# Designing a minibinder against RnfH

The starting design is an 83-residue helical minibinder that lays its second helix across strands and loops of protein RnfH from *Cereibacter sphaeroides*. All structures and binding outcomes here are computed, not measured.

Target sequence: MIVGVAYAKPTVQVWKHVDVPEGTSAREAIERSGLLAQFPEIDLEVNKVGIFGAICPLDRTLAEGDRVEIYRPIHPEAELLEKKR

Starting design: MSARERAEALRAKLERAIERFLVEARKYPGPEAGLYYSIGEHMLFRVEKIPQLGLSDEEELRAYERAEAAFDAFMRAYRRDFQ

In silico complex, binder last:
Amino acid sequence: MIVGVAYAKPTVQVWKHVDVPEGTSAREAIERSGLLAQFPEIDLEVNKVGIFGAICPLDRTLAEGDRVEIYRPIHPEAELLEKKR
Amino acid sequence: MSARERAEALRAKLERAIERFLVEARKYPGPEAGLYYSIGEHMLFRVEKIPQLGLSDEEELRAYERAEAAFDAFMRAYRRDFQ
């Protein structure tokens, strides 16, 4: 089945189509897309993902024609506060 | 109205609505506002890409209708969760 994987920033927008087996998860589709290698700043423990604007868990089983979207935080300073000791 | 005319009207309405959301959302700092902003960026990107997919007029109209439904659901969640 064909699914999409997308990552958008103000200056860069990428949408890839990936042929995956039925039962493939959002995580697996993202990993097959090559976007993690292309954008090293993506960290699936940090970046939320969703399907058509609805946030979903990484283990969400995809359907034909789904587009997985990788969302970015706008204010990384909040992450620094979480890591402060 | 033809499917093409309906698709063009819906595209214009939807682009304006998403753009207005992005203008408003960027006024609010914080990680939750940032997440909704990023979702909106993806929705606008999706809508702008539709004319490039090589779809028939009827298929294109349905793509805009699906995008509108997604944006409407998103706006309900945003309004519920964000002040």

The binder's H42 sits mid-helix against the target's strands, flanked by L35, S38 and I39 around target Y71 and by F45 and K49 at target W15. Each variant is made from the best design so far, called the template, and compared with it.

## Variant 1

What do S38->F, H42->E and F45->W do in helix 2? S38 hydrogen-bonds to the target's backbone at R72, H42 does so at A8 and I70, and F45 covers target Q13 to W15.

The substitutions are predicted to impair binding. No reliable pose emerges; lost hydrogen bonds, added bulk or an acid near target E69 could each contribute.

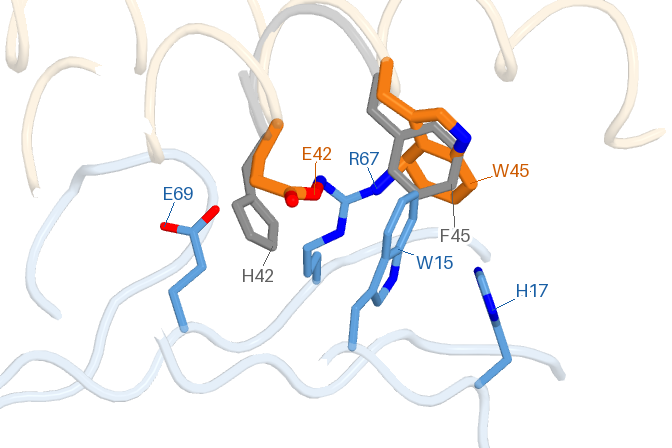
H42->E and F45->W near target W15, R67 and E69, with the old binder overlaid on the new pose (old side chains gray, new orange, target residues blue). The close-ups each come from a single predicted structure, whose polar contacts are dashed; the text goes by what most predictions agree on, which may be fewer bonds.

## Variant 2

How does S38->Q fare with M43->L and K49->L? These helix 2 residues rest against target Y71, G53 and W15, respectively.

This variant is predicted to bind more weakly, and its placement is uncertain. Glutamine may be too long to reproduce serine's bond to the target backbone.

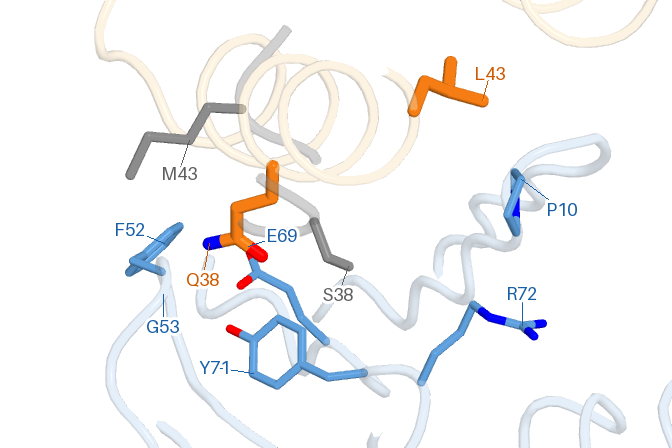
S38->Q and M43->L near target F52, G53, Y71 and R72.

## Variant 3

What follows from Y37->Q, K49->T and A77->E? In helix 2, Y37 grazes target R72 and K49 lies on W15, while A77 in helix 3 has no lasting target contact.

The variant is predicted to bind far more tightly and becomes the template. T49 stays on target W15 and adds a hydrogen bond to R67. Binder R46 gains a salt bridge to target E69, and L35 and E41 reach target I74 and P10, although H42's backbone bond to R67 disappears. Replacing a positive charge near R67 with a hydroxyl plausibly helps, but no substitution is isolated.

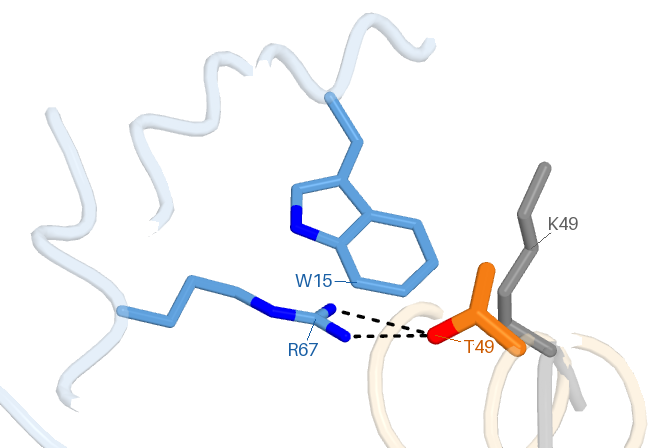
K49->T beside target W15 and R67.

## Variant 4

What if E32->V and A33->S accompany R46->A? Loop residue E32 brushes target I74, A33 makes no steady contact, and R46 lies against target F52 and R67 while pairing with E69.

Binding is predicted to be weaker. A46 only skims target R67, and L35 leaves I55 and I74. Losing arginine's packing and salt bridge probably outweighs a new contact between binder R26 and target K84.

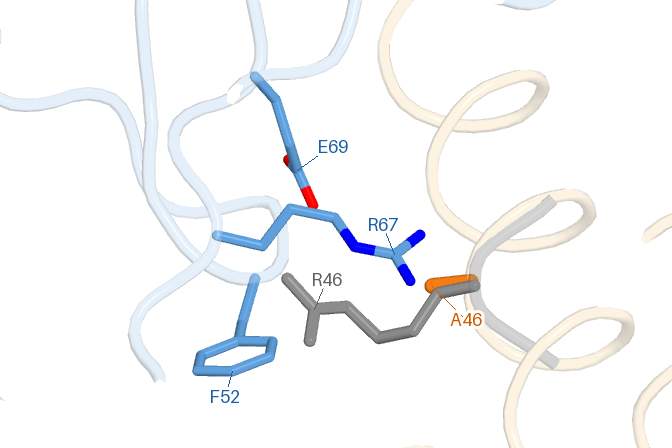
R46->A near target F52, R67 and E69.

## Variant 5

How do E32->K and L53->V affect the interface? E32 lightly touches target I74, and L53 in helix 2 rests on target W15.

The pair is predicted to improve binding and is carried forward. K32 now packs against I74, while V53 hardly reaches W15. Lysine's longer hydrocarbon stem may suit the nonpolar isoleucine, though either substitution could be responsible.

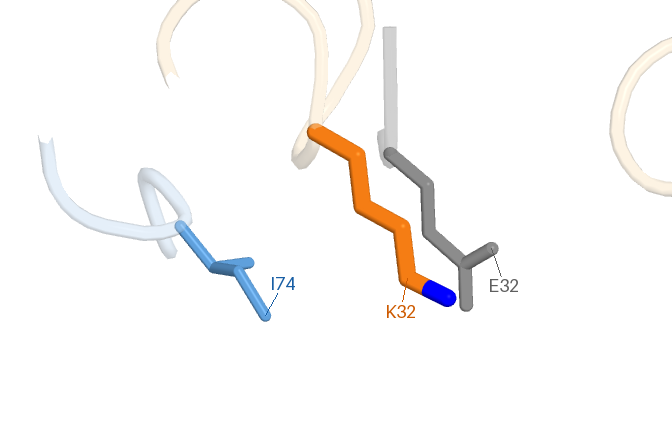
E32->K beside target I74.

## Variant 6

What comes of F21->L in helix 1 and Y78->F in helix 3, where neither original residue steadily touches the target?

Together they are predicted to impair binding. Both positions stay off the interface, yet binder Y28, P31 and K32 gain contact with target E82, P31 loses its backbone bond to target H75, and E41 leaves K9 and P10. Altered packing within the binder may be shifting its loop.

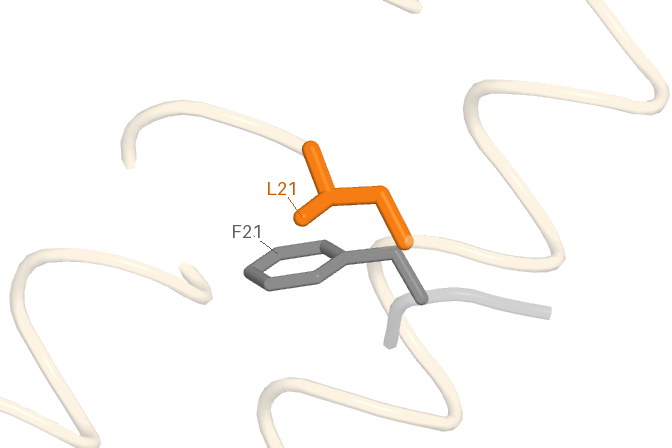
F21->L, with no target residue near enough to draw.

## Variant 7

What happens when Y78->F comes with E65->Q and A67->V? Of these helix 3 residues, only A67 touches the target, at F52.

This combination is predicted to bind more tightly and becomes the template. V67 only brushes F52, and the others make no steady contact, so the contacts do not explain the gain.

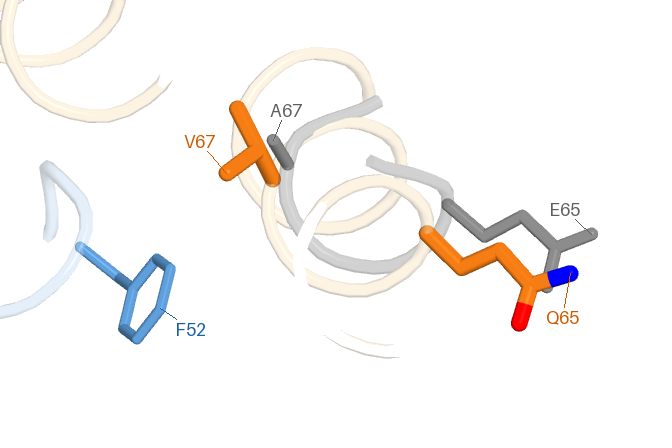
A67->V and E65->Q, shown with target F52.

## Variant 8

How does helix 2 respond to L35->I, Q37->Y and H42->Y? L35 nestles among target K48, I55, Y71 and I74, Q37 grazes R72, and H42 bonds to the target's strand backbone.

Much weaker binding is predicted, with no dependable pose. Y37 was present in the starting design, so the changed shapes at 35 and 42 are likelier causes of the lost placement.

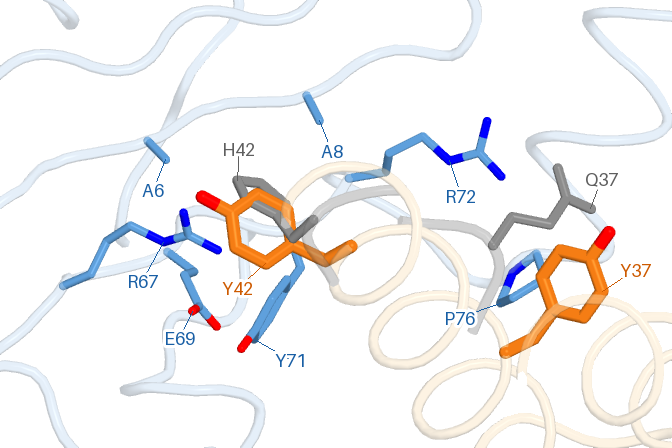
H42->Y and Q37->Y near target A8, E69, Y71, R72 and P76.

## Variant 9

What about P31->E, H42->L and T49->Q? Loop residue P31 lies against target A78, E79 and E82 and bonds backbone to backbone with H75. H42 hydrogen-bonds to target A8 and I70, and T49 to R67.

The set is predicted to impair binding severely, and the binder cannot be placed with confidence. Leucine's side chain cannot replace histidine's hydrogen bonds, and losing proline may loosen the loop.

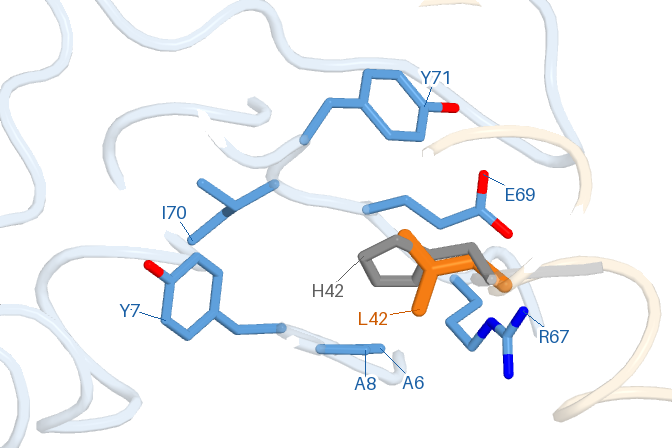
H42->L among target A6 to A8 and E69 to Y71.

## Variant 10

What is the effect of S38->F with H42->Q? Both original residues touch target Y71 and hydrogen-bond to the nearby target backbone.

The variant is predicted to bind far more weakly and has no settled pose. Phenylalanine may crowd serine's site, while flexible glutamine may mimic histidine's ring poorly.

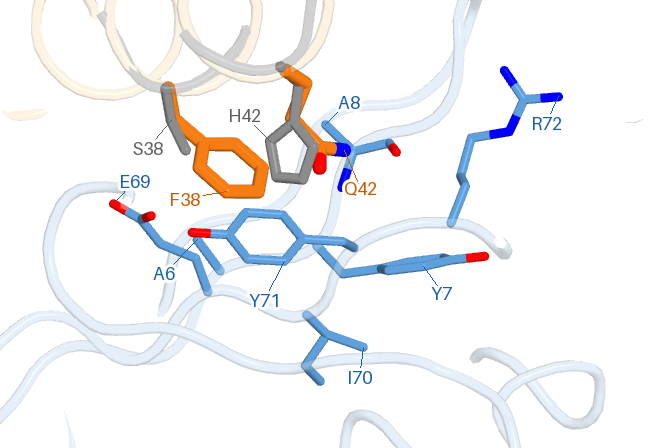
H42->Q and S38->F near target A8 and I70 to R72, with the old binder overlaid on the new pose.

## Variant 11

Where do P31->N, F45->S and T49->W lead? P31 meets the target's helix, F45 covers target A8 and Q13 to W15, and T49 touches W15 and R67.

Predicted binding weakens sharply, and no convincing pose is found. Serine probably leaves the patch beneath F45 uncovered, although the other substitutions may also matter.

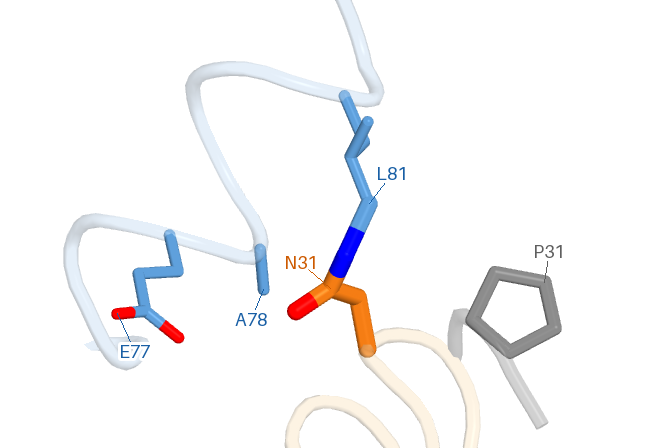
P31->N near target E77, A78 and L81, with the old binder overlaid on the new pose.

## Variant 12

How do M43->V and A70->H play out? M43 skims the target's loop at F52 and G53, and A70 in helix 3 sits against F52.

They are predicted to impair binding greatly. H70 still meets F52 and H42 gains a bond to target A6, but V43 loses touch with the target and K32 leaves I74. A larger, polar residue at 70 may disturb how the helices sit.

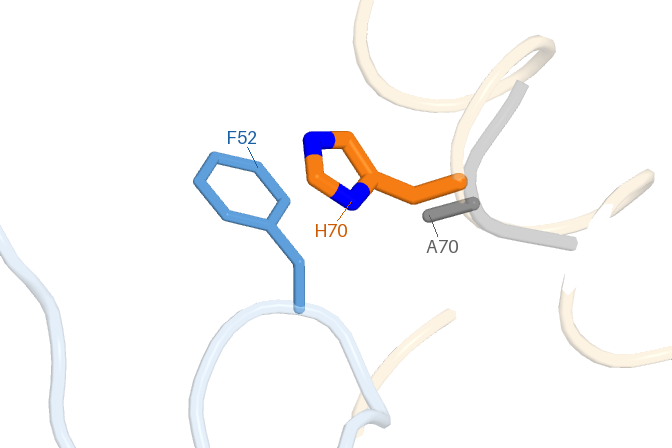
A70->H beside target F52.

## Variant 13

What changes with Q37->Y, H42->N and R66->E? Q37 brushes target R72, H42 spans the strands at A8 and I70, and R66 in helix 3 leans on target F52.

This design is predicted to bind much more weakly. E66 keeps the F52 contact and binder Y37 and R26 engage target E79, but N42 lacks histidine's backbone bonds, perhaps being too short. The binder's loop also releases target I74, H75 and E79.

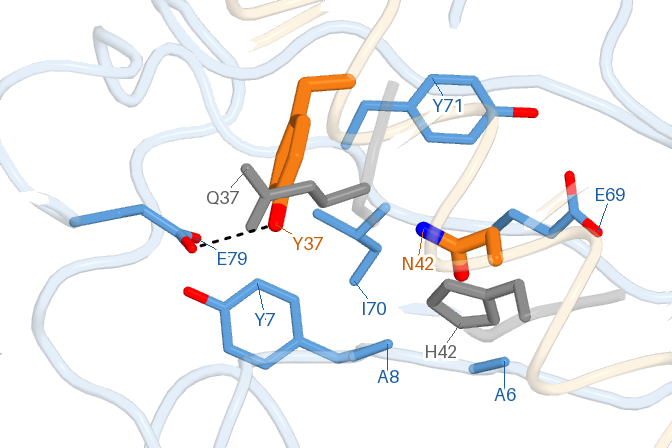
H42->N and Q37->Y near target A8, E69, Y71 and E79.

## Variant 14

What do K32->L, L35->F and T49->I bring? K32 and L35 share target I74, L35 also meets K48, I55 and Y71, and T49 bonds to target R67.

The prediction is far weaker binding, without a trustworthy pose. Phenylalanine may overfill leucine's site, and isoleucine lacks threonine's hydrogen-bonding hydroxyl.

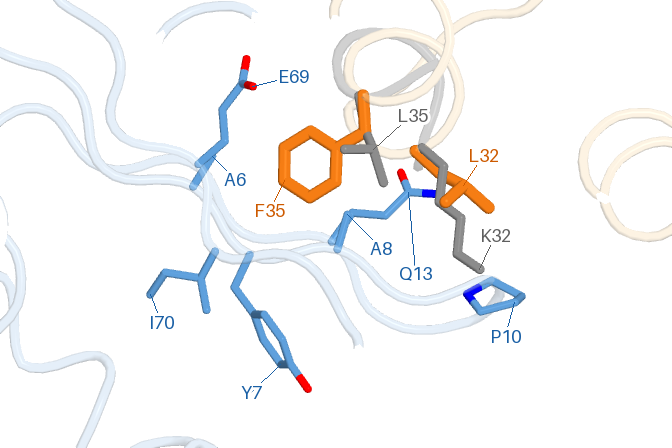
L35->F and K32->L near target A8, P10, Q13 and E69, with the old binder overlaid on the new pose.

## Variant 15

How does the template take I39->F, H42->L and M43->F? I39 fits against target G53 and Y71, H42 bonds to the strands, and M43 grazes target F52 and G53.

These substitutions are predicted to impair binding heavily, leaving the pose unresolved. The added rings may hold helix 2 away from the target's loop, compounding the loss of histidine's bonds.

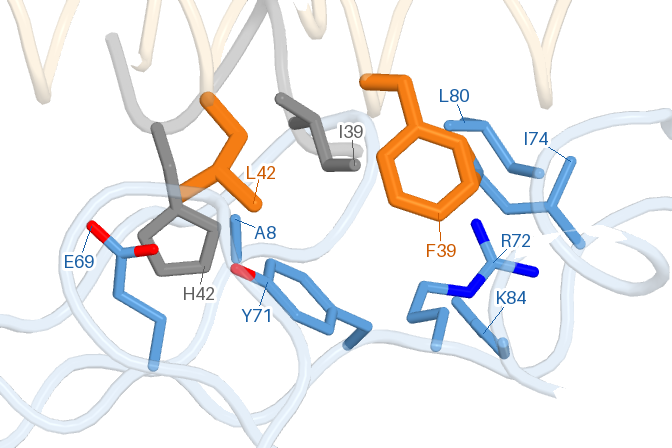
H42->L and I39->F near target A8, E69, Y71 and I74.

## Variant 16

What results from I39->S, T49->K and V67->F? I39 contacts target G53 and Y71, T49 meets W15 and R67, and V67 just reaches target F52.

The variant is predicted to bind far more weakly, with no clear placement. Serine offers little nonpolar surface, and the restored lysine may repel target R67.

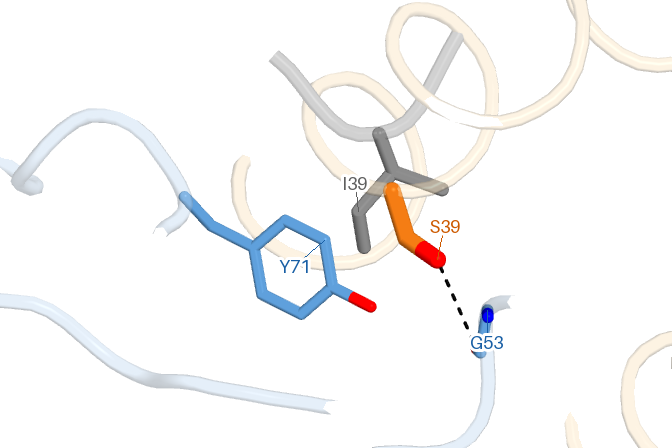
I39->S beside target G53 and Y71.

## Variant 17

What if H42->Y is paired with R46->N? H42 bonds to target A8 and I70, while R46 lies on target F52 and R67 and forms a salt bridge with E69.

Binding is predicted to be much weaker. Yet Y42 hydrogen-bonds to the target backbone at A6 to A8 and I70, and N46 bonds to R67 and E69. These gains may not repay the lost salt bridge and the binder loop's lost contacts with target I74, H75 and E79.

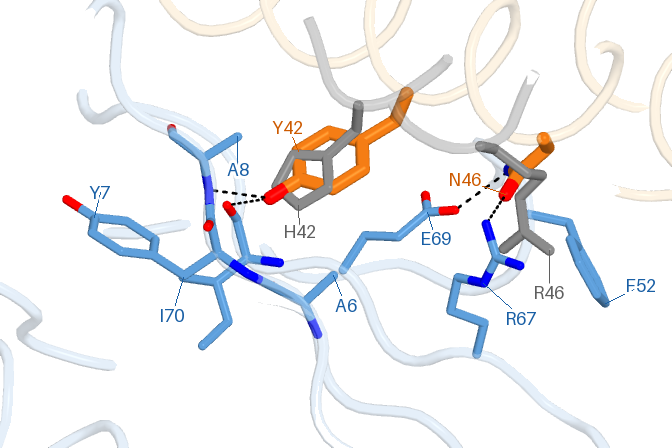
H42->Y and R46->N near target A6 to A8, F52, R67 and E69.

## Variant 18

How does Q37->Y fare alongside H42->A? Q37 lightly touches target R72, and H42 covers target A6 to A8, E69 and Y71.

The pair is predicted to impair binding greatly. Y37 finds target P76, but A42 retains only its packing against E69 and Y71, and the binder's loop again loses I74, H75 and E79. A methyl group seems too small to bridge the strands.

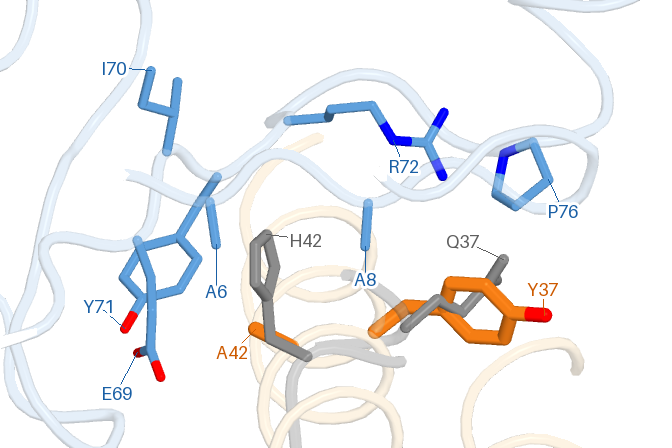
H42->A and Q37->Y near target E69, Y71, R72 and P76.

## Variant 19

What happens with P31->E, F45->N and R46->W? P31 rests on target A78, E79 and E82, F45 covers the strand around V14, and R46 pairs with target E69.

Far weaker binding is predicted, and the pose is uncertain. Likely costs include lost aromatic packing, a missing salt bridge and an acid placed near the target's glutamates.

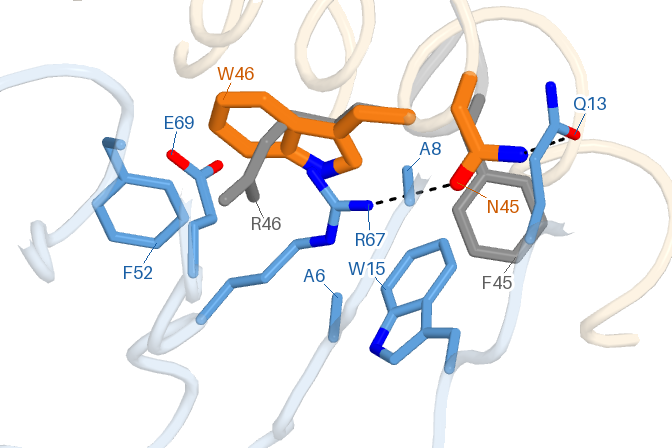
F45->N and R46->W near target Q13, W15, F52 and E69.

## The best design

Variant 7 is the best overall, carrying E32->K, Y37->Q, K49->T, L53->V, E65->Q, A67->V, A77->E and Y78->F. It is predicted to bind far more tightly than the starting design, with moderate confidence in the modelled interface.

Final sequence: MSARERAEALRAKLERAIERFLVEARKYPGPKAGLYQSIGEHMLFRVETIPQVGLSDEEELRAYQRVEAAFDAFMREFRRDFQ

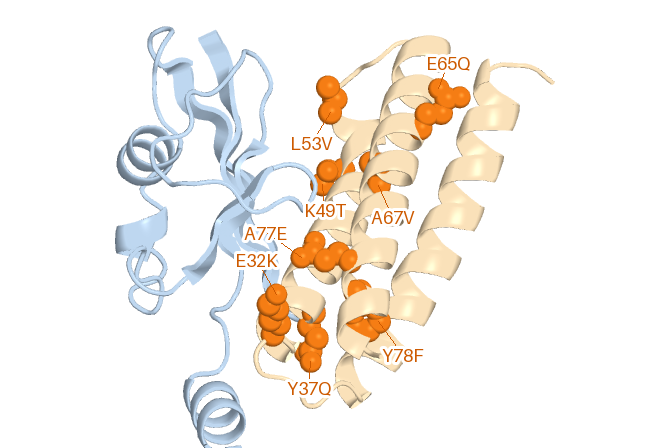
The final complex, with the target pale blue, the binder pale orange and side chains that differ from the start as orange spheres.

## What RnfH wants from a binder

The predictions favor a helix that hydrogen-bonds to the target's backbone, through histidine at 42 to A8 and I70 and a small serine at 38 to R72. Around these, they favor aliphatic L35 and I39 against target Y71 and aromatic F45 over target Q13 to W15. Binder E41 and R46 supply opposite charges for target R72 and E69, and neutral T49 bonds to target R67.

At the edges, the favored design holds its loop against target I74, H75 and the following helix through P31 and K32, and meets target F52 with R66 and a small A70.

The predictions argue against replacing H42, adding bulk at 35, 38, 39 or 70, shrinking I39 or F45, and giving up P31 or R46. Because substitutions always come in groups here, each single-position preference remains an inference.